The target is a bacterial GIY-YIG nuclease family protein.

Target sequence: MKITWKRCFTYKDACDYTGVIYLHEWDEKPFYWGKAHNSFFGGHQRKHNTNKMSGRYNSGYSHWIEGCLRHGASLYIGELDTEALNSINEVENYLMSTYASEMNKKKSIFKELNLLHEGEIPKSIIRYIN

Starting minibinder sequence: MRKLTFEQQEVLDIEDFMEFFSRFARRMKRRGLPPQLRGSIEDLLDTFEEKHASFRRKLRRTRDPERRRDLRALVRQVEKAIRQIRRL

Co-folded model of the target and the binder:
Amino acid sequence: MKITWKRCFTYKDACDYTGVIYLHEWDEKPFYWGKAHNSFFGGHQRKHNTNKMSGRYNSGYSHWIEGCLRHGASLYIGELDTEALNSINEVENYLMSTYASEMNKKKSIFKELNLLHEGEIPKSIIRYIN
Amino acid sequence: MRKLTFEQQEVLDIEDFMEFFSRFARRMKRRGLPPQLRGSIEDLLDTFEEKHASFRRKLRRTRDPERRRDLRALVRQVEKAIRQIRRL
């Protein structure tokens, strides 16, 4: 399984991606883990039937992310290979349980994965991967 | 399945965000708020105040009773969010 990281500097840099894991970082520590499987990025918990919301700026979540970025937070997206994408829920659970964050609850049960990290690896996790 | 109007969808999106944000704010109160977070909260409040004004203007221009009901619900949801953010 492989994840390729990209650092994003705006919400718009990330909002059109699907099939990604995302990480919001603060002070080089994990702050919030999430995923964008079938919908645009932005932490939306509603089921969306279209891609019309991709790039759309209409929720408090996008404004919160933009505000945090202006005030020194970092945002990363991780694109998944086919194997990892087919197991995106397990990948998310593995990451949030392995690299504890301020906002996610620690999972009591998760599957250990062999996940290869590439690209702009988040500063908050890079020292644990080598 | 019935499609949601923009106003109906925005109410649900704001509810979902405020549920997340309230949990976050409670955790940060127990641990102390970083100075950077105060700026982010102020920006968020300004954004919701702008949404409030914009939706109230739209309500004044809208004649269709069903759309007016949806807009009133949206305005109330934004007012609730503003009150919750200010309590932090």

All structures and binding outcomes here come from computation, and none has been measured.

## Step 1: p.Gln36Arg

The p.Gln36Arg variant is predicted to bind the target better than the starting design. In the binder's second helix, Gln36 rests against target Trp26 and His71. Arginine keeps the tryptophan contact, gives up the histidine and forms salt bridges with target Asp27 and Glu102.

Pairing a long, positive side chain with these acidic residues probably explains the gain, which comes even though binder Phe24 loses contact with target Phe31 and Trp64. This variant becomes the template, the best design so far and the one on which edits are made.

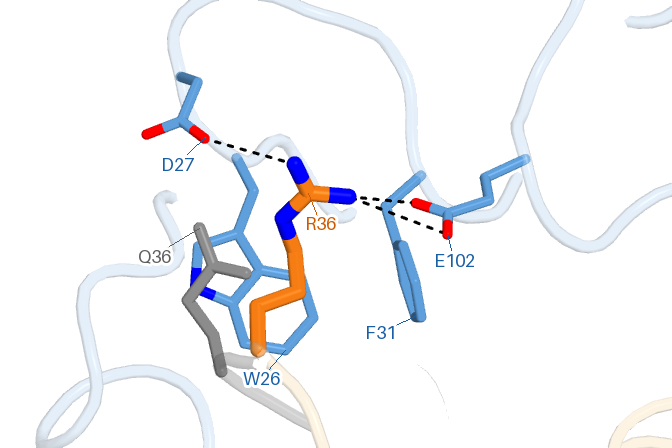
Binder edit p.Gln36Arg near target Trp26, Asp27, Phe31 and Glu102, with the old binder laid onto the new pose, the old side chain gray, the new one orange and target residues blue. Each close-up shows one of several predicted models, with close polar atoms joined by dashes; some don't hold up in repeat predictions, and the text doesn't count them.

## Step 2: p.Asp16Phe

Variant p.Asp16Phe behaves in the model as a severely compromised binder. Asp16, in the binder's first helix, makes a backbone hydrogen bond to target Tyr61. Phenylalanine instead lies against target Tyr32, Arg56 and Met103, and the binder adopts a different pose. The new ring may find these partners only by upsetting a better overall fit. The template keeps Asp16.

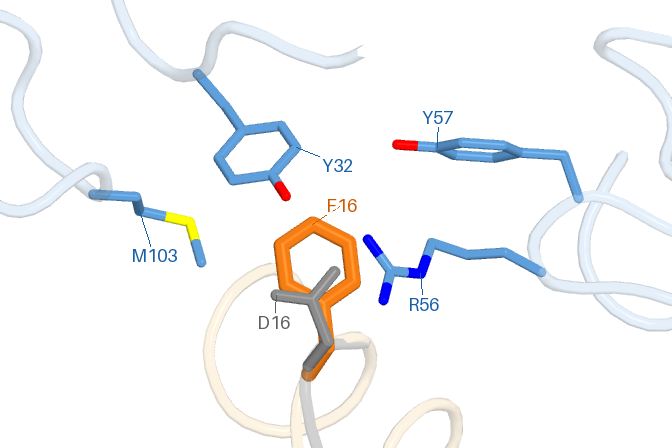
Binder edit p.Asp16Phe with target Tyr32, Arg56, Tyr57 and Met103, the old binder laid onto the new pose.

## Step 3: p.Phe6Val

The predicted grip of the p.Phe6Val variant neither tightens nor loosens. Binder Phe6, early in the first helix, only grazes target Asn58, and valine has no lasting contact. Binder Arg31 gains packing against target Glu102. The ring at position 6 appears dispensable, but the edit is not carried forward.

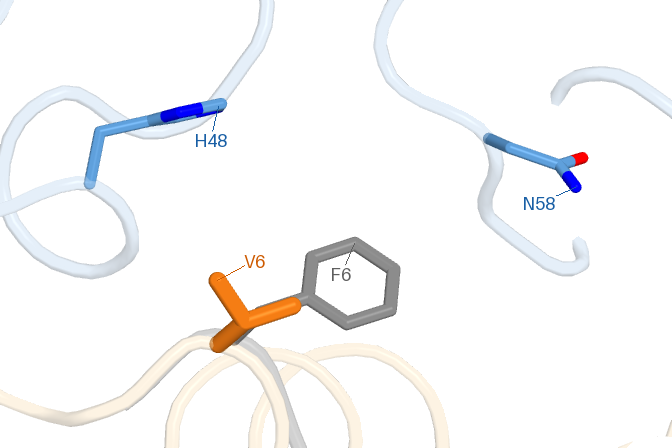
Binder edit p.Phe6Val with target His48 and Asn58.

## Step 4: p.Phe17Glu

For p.Phe17Glu, the computed result is a large loss of binding relative to the template. Binder Phe17 extends from the first helix onto target Gly60, Tyr61 and Trp64. With glutamate, the model cannot place the binder reliably, so there are no new contacts to interpret. A charged group that favors water is probably a poor substitute for a ring on this largely aromatic surface. Phe17 stays.

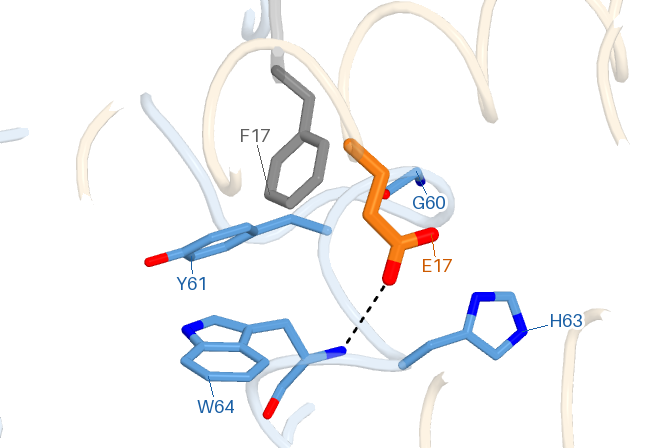
Binder edit p.Phe17Glu with target Gly60, Tyr61, His63 and Trp64.

## Step 5: p.Ser40Pro

As far as predicted binding goes, p.Ser40Pro is beneficial. Ser40, in the binder's second helix, touches target Trp64 and Cys68 and hydrogen bonds to the backbone of target Gly67. Proline nestles against all of these, as well as target Trp26 and His71. Binder Phe24 regains target Trp64, while binder Gly39 loses its backbone hydrogen bond to target His71.

Proline often disrupts helices but is more easily accommodated near their beginning, as here. Its compact, nonpolar ring seems to fill this site well enough to outweigh the lost hydrogen bonds. The template now carries Arg36 and Pro40.

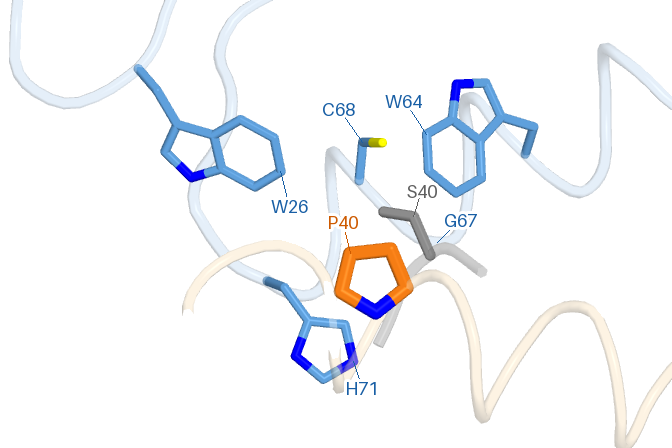
Binder edit p.Ser40Pro with target Trp26, Trp64, Gly67, Cys68 and His71.

## Step 6: p.Glu42Gln

The p.Glu42Gln mutant is expected to bind much as the template does. Neither side chain at this second-helix position makes a sustained contact with the target, so removing the charge presumably changes little at the interface. The template keeps Glu42.

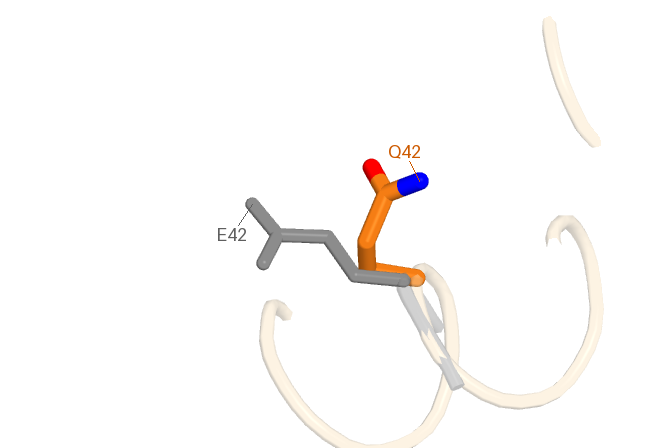
Binder edit p.Glu42Gln, with no target residue close enough to draw.

## Step 7: p.Gln9Ala, p.Phe24Trp, p.Met28Leu and p.Arg36Gln

The variant combining p.Gln9Ala, p.Phe24Trp, p.Met28Leu and p.Arg36Gln is predicted to bind about as well as the template. In the binder's first helix, Ala9 loses a faint contact with target Met53. Trp24 keeps the phenylalanine's partners, target Trp64 and Met103, and adds target Phe31 and Tyr32. Binder Leu28 settles against Met103, which the original methionine only brushes.

In the second helix, Gln36 lies against target Trp26 and Phe31 but lacks the salt bridges to target Asp27 and Glu102. Binder Pro34 and Asp43 gain packing on target Phe31 and His71, respectively. Added packing may offset the lost charge pairing, though the individual effects cannot be separated. None of these edits is kept.

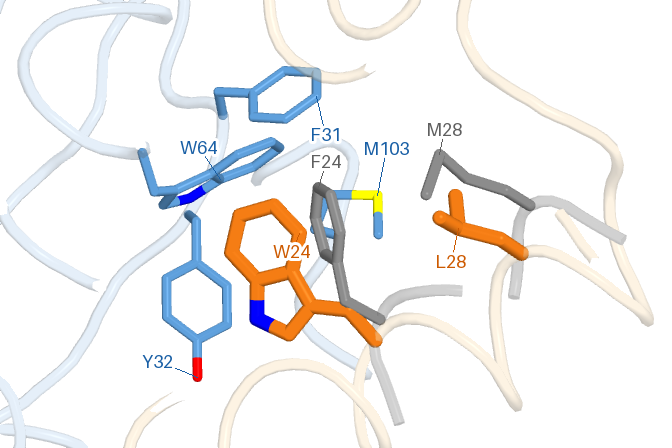
Binder edits p.Phe24Trp and p.Met28Leu with target Phe31, Tyr32, Trp64 and Met103.

## Step 8: p.Pro40Glu

Variant p.Pro40Glu is modelled as a far weaker binder than the template. Glutamate still touches target Trp64, Gly67 and Cys68 and makes a backbone hydrogen bond to target His71, but it lacks proline's packing on target Trp26 and His71. Nearby, binder Arg36 loses its salt bridge to target Asp27, and binder Leu37 leaves Trp64.

Farther away, binder Phe20 gains Trp64, and binder Lys51 exchanges packing on target His63 for a hydrogen bond to target Ser59. The likely problem is a longer, charged side chain in a site suited to a compact, nonpolar one. Pro40 stays.

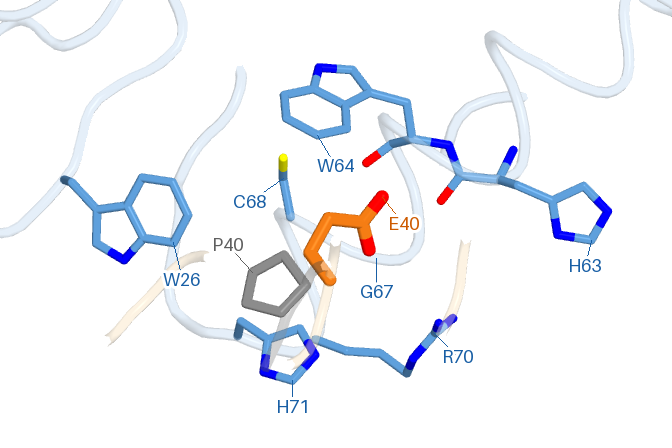
Binder edit p.Pro40Glu with target Trp26, Trp64, Gly67, Cys68 and His71 among the residues drawn.

## Step 9: p.Arg2Tyr

With p.Arg2Tyr, the computed grip on the target is essentially unchanged. Arg2, in the binder's opening loop, skims target Thr50, whereas tyrosine leans on target Asn49. Binder Gln9 picks up target Arg56, and binder Phe24 loses target Trp64. These exchanges seem to bring no net benefit, and the template keeps Arg2.

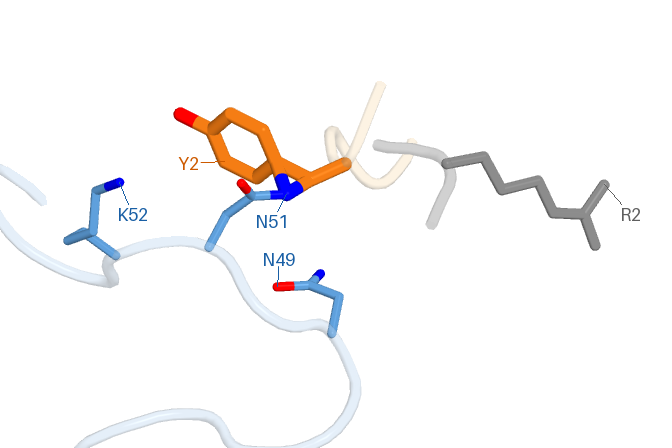
Binder edit p.Arg2Tyr with target Asn49, Asn51 and Lys52, the old binder laid onto the new pose.

## Step 10: p.Lys3Arg, p.Glu15Arg, p.Phe20Glu and p.Lys51Asp

Together, p.Lys3Arg, p.Glu15Arg, p.Phe20Glu and p.Lys51Asp give a predicted loss of binding relative to the template. Binder positions 3 and 15 have no stable target contact before or after. Phe20, in the first helix, sits against target Tyr32 and Tyr61, while glutamate retains only Tyr61, adding a hydrogen bond to it. At binder position 51, packing on target His63 becomes a hydrogen bond.

The pose shifts, with binder Phe6 reaching target Met53 and binder Phe48 reaching His63. Binder Glu10 loses its hydrogen bond to target Ser59, and binder Arg27 comes off target Met103. Replacing the Phe20 ring with a charge is a plausible cause of the loss, but this step does not isolate it. The template is unchanged.

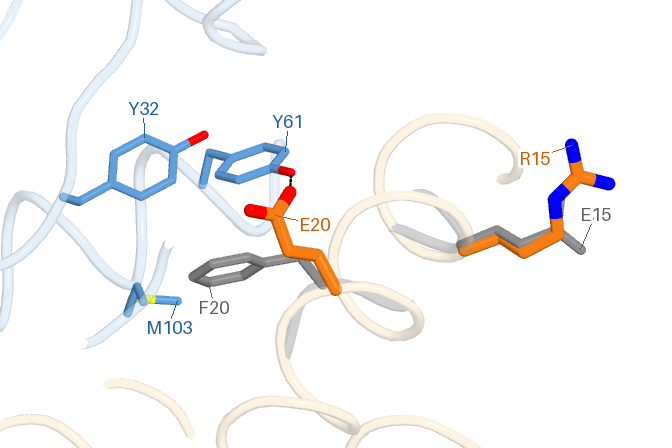
Binder edits p.Phe20Glu and p.Glu15Arg with target Tyr32, Tyr61 and Met103, the old binder laid onto the new pose.

## Step 11: p.Met28Tyr

For modelled binding, p.Met28Tyr is detrimental. Binder Met28 has only a glancing contact with target Met103. Tyrosine presses against target Glu102 and hydrogen bonds to it, and binder Arg27 also gains contact there. However, binder Arg36 loses its salt bridge to target Asp27, and binder Leu37 loses target Trp64. The bulky ring may make its own contacts at the expense of the neighboring helix. The edit is dropped.

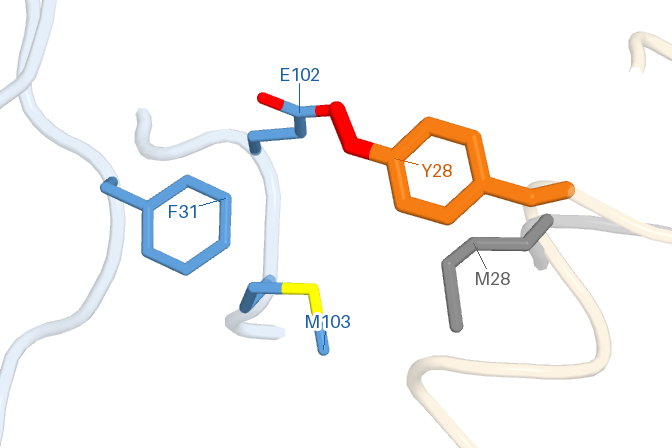
Binder edit p.Met28Tyr with target Phe31, Glu102 and Met103.

## Step 12: p.Phe17Ala

The p.Phe17Ala mutant is expected to bind less avidly than the template. Alanine still meets target Gly60 and Tyr61 but no longer reaches target Trp64, and binder Asp13 loses target Asn58. Read alongside p.Phe17Glu, this suggests that removing the ring is costly in itself and that adding a negative charge costs more. The template keeps Phe17.

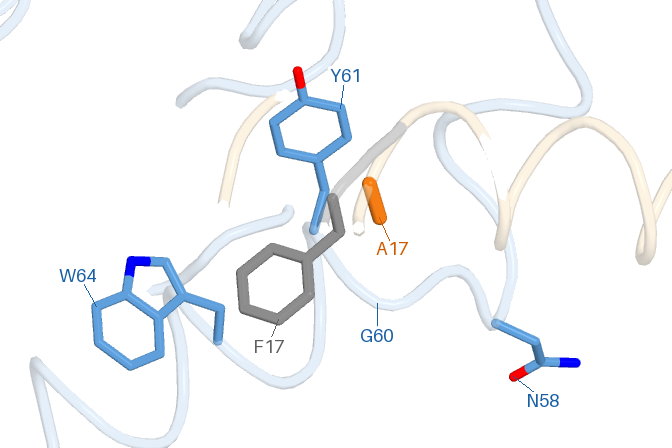
Binder edit p.Phe17Ala with target Asn58, Gly60, Tyr61 and Trp64.

## Step 13: p.Lys3Arg, p.Met28Ala, p.Pro34Ala and p.Thr47Ala

The variant with p.Lys3Arg, p.Met28Ala, p.Pro34Ala and p.Thr47Ala is predicted to bind the target better. Binder position 3 still has no persistent partner, and Ala34 gives up proline's marginal contact with target Glu102. Binder Ala28 sits against target Met103, and Ala47 preserves threonine's contact with target His63.

Binder Arg31 gains packing on Met103 and a hydrogen bond to its backbone. Against that, binder Arg27 approaches the similarly charged target Lys105, and binder Ile41 and Lys51 lose packing on target Trp64 and His63, respectively. Smaller side chains may let the binder settle against the target loop around Met103, but no single edit can be credited. All four enter the template.

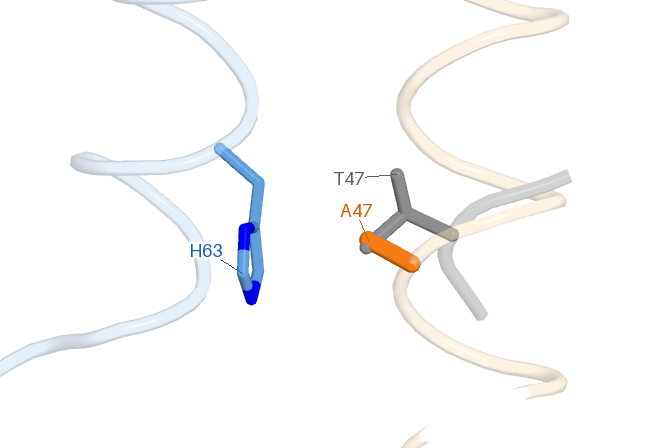
Binder edit p.Thr47Ala with target His63.

## Step 14: p.Lys51Asp

Variant p.Lys51Asp behaves in the prediction as a binder equivalent to the template. In the second helix, lysine's hydrogen bond to target Ser59 gives way to one from aspartate to target His63, apparently an even trade. This makes the edit a less likely cause of the loss in step 10, although the template has changed since then. Lys51 stays.

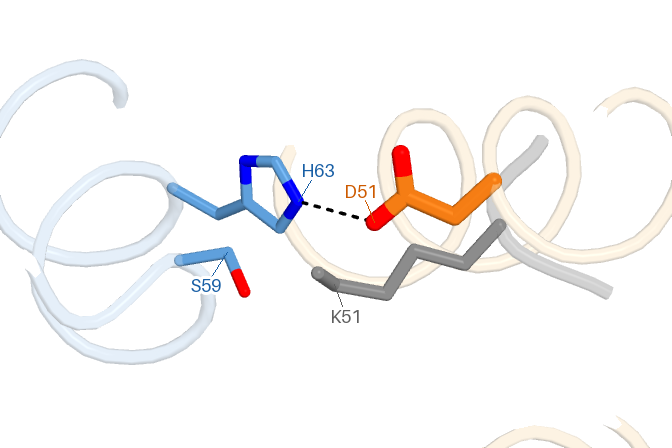
Binder edit p.Lys51Asp with target Ser59 and His63.

## Step 15: p.Arg2Pro

The modelled grip of the p.Arg2Pro variant is neither firmer nor looser. In this template, binder Arg2 has no regular contact with the target, and proline makes none either. As with tyrosine earlier, this loop position appears tolerant. The edit is not kept.

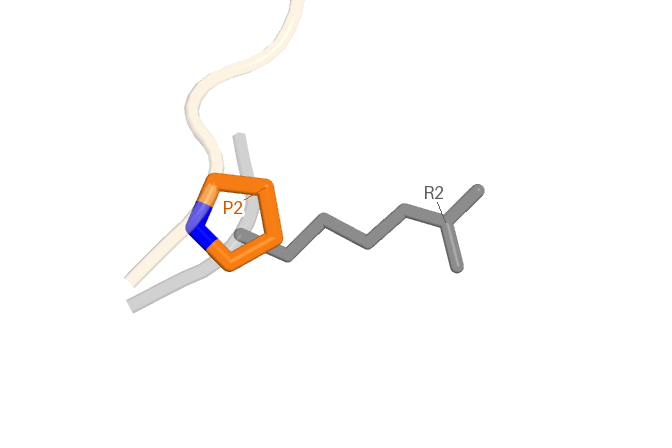
Binder edit p.Arg2Pro, with no target residue near enough to show.

## Step 16: p.Leu12Gln

For p.Leu12Gln, predicted binding is on a par with the template. Although binder position 12 lies in the first helix, neither leucine nor glutamine engages the target consistently, which probably explains why the added polarity matters little. The template keeps Leu12.

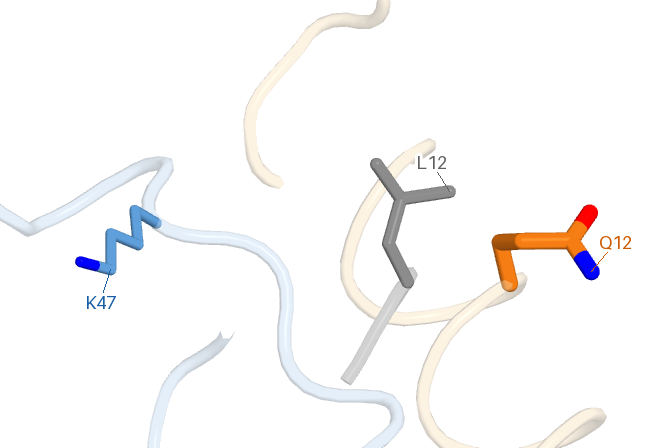
Binder edit p.Leu12Gln with target Lys47.

## Step 17: p.Phe6Trp

In terms of computed binding, p.Phe6Trp is neutral. Neither ring holds a contact with the target. A salt bridge appears between binder Asp16 and target Arg56, and the contacts do not explain why it brings no gain. With valine also neutral, size seems unimportant at binder position 6. The template stands.

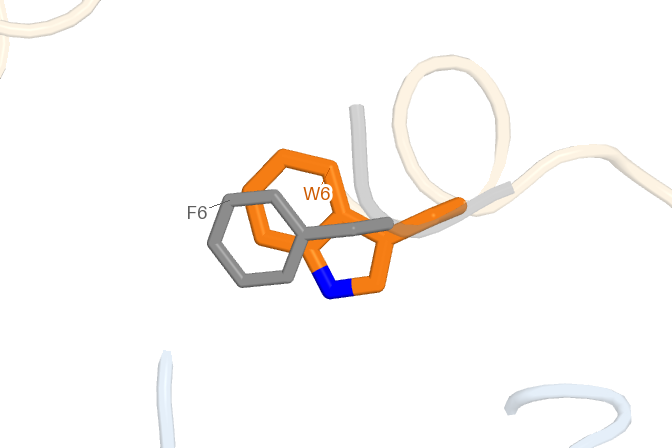
Binder edit p.Phe6Trp, with no target residue close enough to draw.

## The resulting design

The best design overall comes from step 13. It carries p.Lys3Arg, p.Met28Ala, p.Pro34Ala, p.Gln36Arg, p.Ser40Pro and p.Thr47Ala. It is predicted to bind far better than the starting design, and its interface is modelled with confidence.

Final sequence: MRRLTFEQQEVLDIEDFMEFFSRFARRAKRRGLAPRLRGPIEDLLDAFEEKHASFRRKLRRTRDPERRRDLRALVRQVEKAIRQIRRL

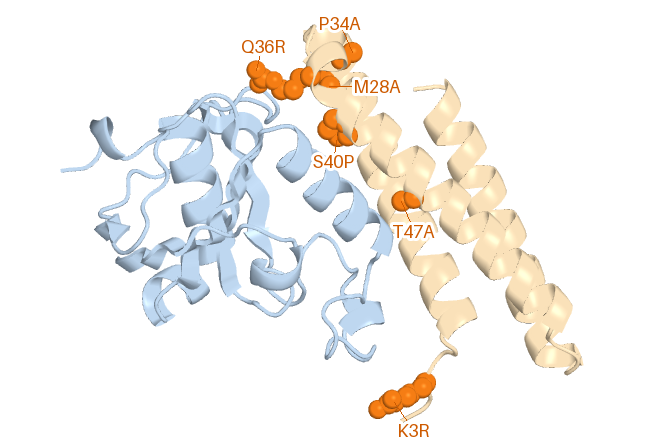
The whole final complex, with the target pale blue, the binder pale orange and side chains that differ from the start as orange spheres.

## What this target wants

The predictions favor an aromatic face on the binder's first helix, where Phe17, Phe20, Phe21 and Phe24 together cover target Phe31, Tyr32, Gly60, Tyr61, Trp64 and Met103. The case for a ring is strongest at position 17. Support for Phe20 comes from a combined edit, Phe21 is untested, and tryptophan at 24 appears tolerated in combination.

On the second helix, they favor arginine at 36, within reach of target Asp27 and Glu102, and compact, nonpolar proline at 40, against target Trp26, Trp64, Gly67, Cys68 and His71. Binder Leu37 adds hydrophobic packing. Polar contacts border this core, from binder Arg31 to the target backbone at Glu102 through Asn104, and from binder Asp43 to target Arg70 and His71, though no edit tests these three binder residues.

The predictions argue against glutamate at binder positions 17 and 40, and probably 20, as well as phenylalanine at 16 and tyrosine at 28, where the best design has alanine. Edits at binder positions 2, 6, 12, 42 and 51 make little difference. A new contact is not enough on its own: the favored designs preserve the aromatic core, the close fit at 40 and the charge pairing at 36 together.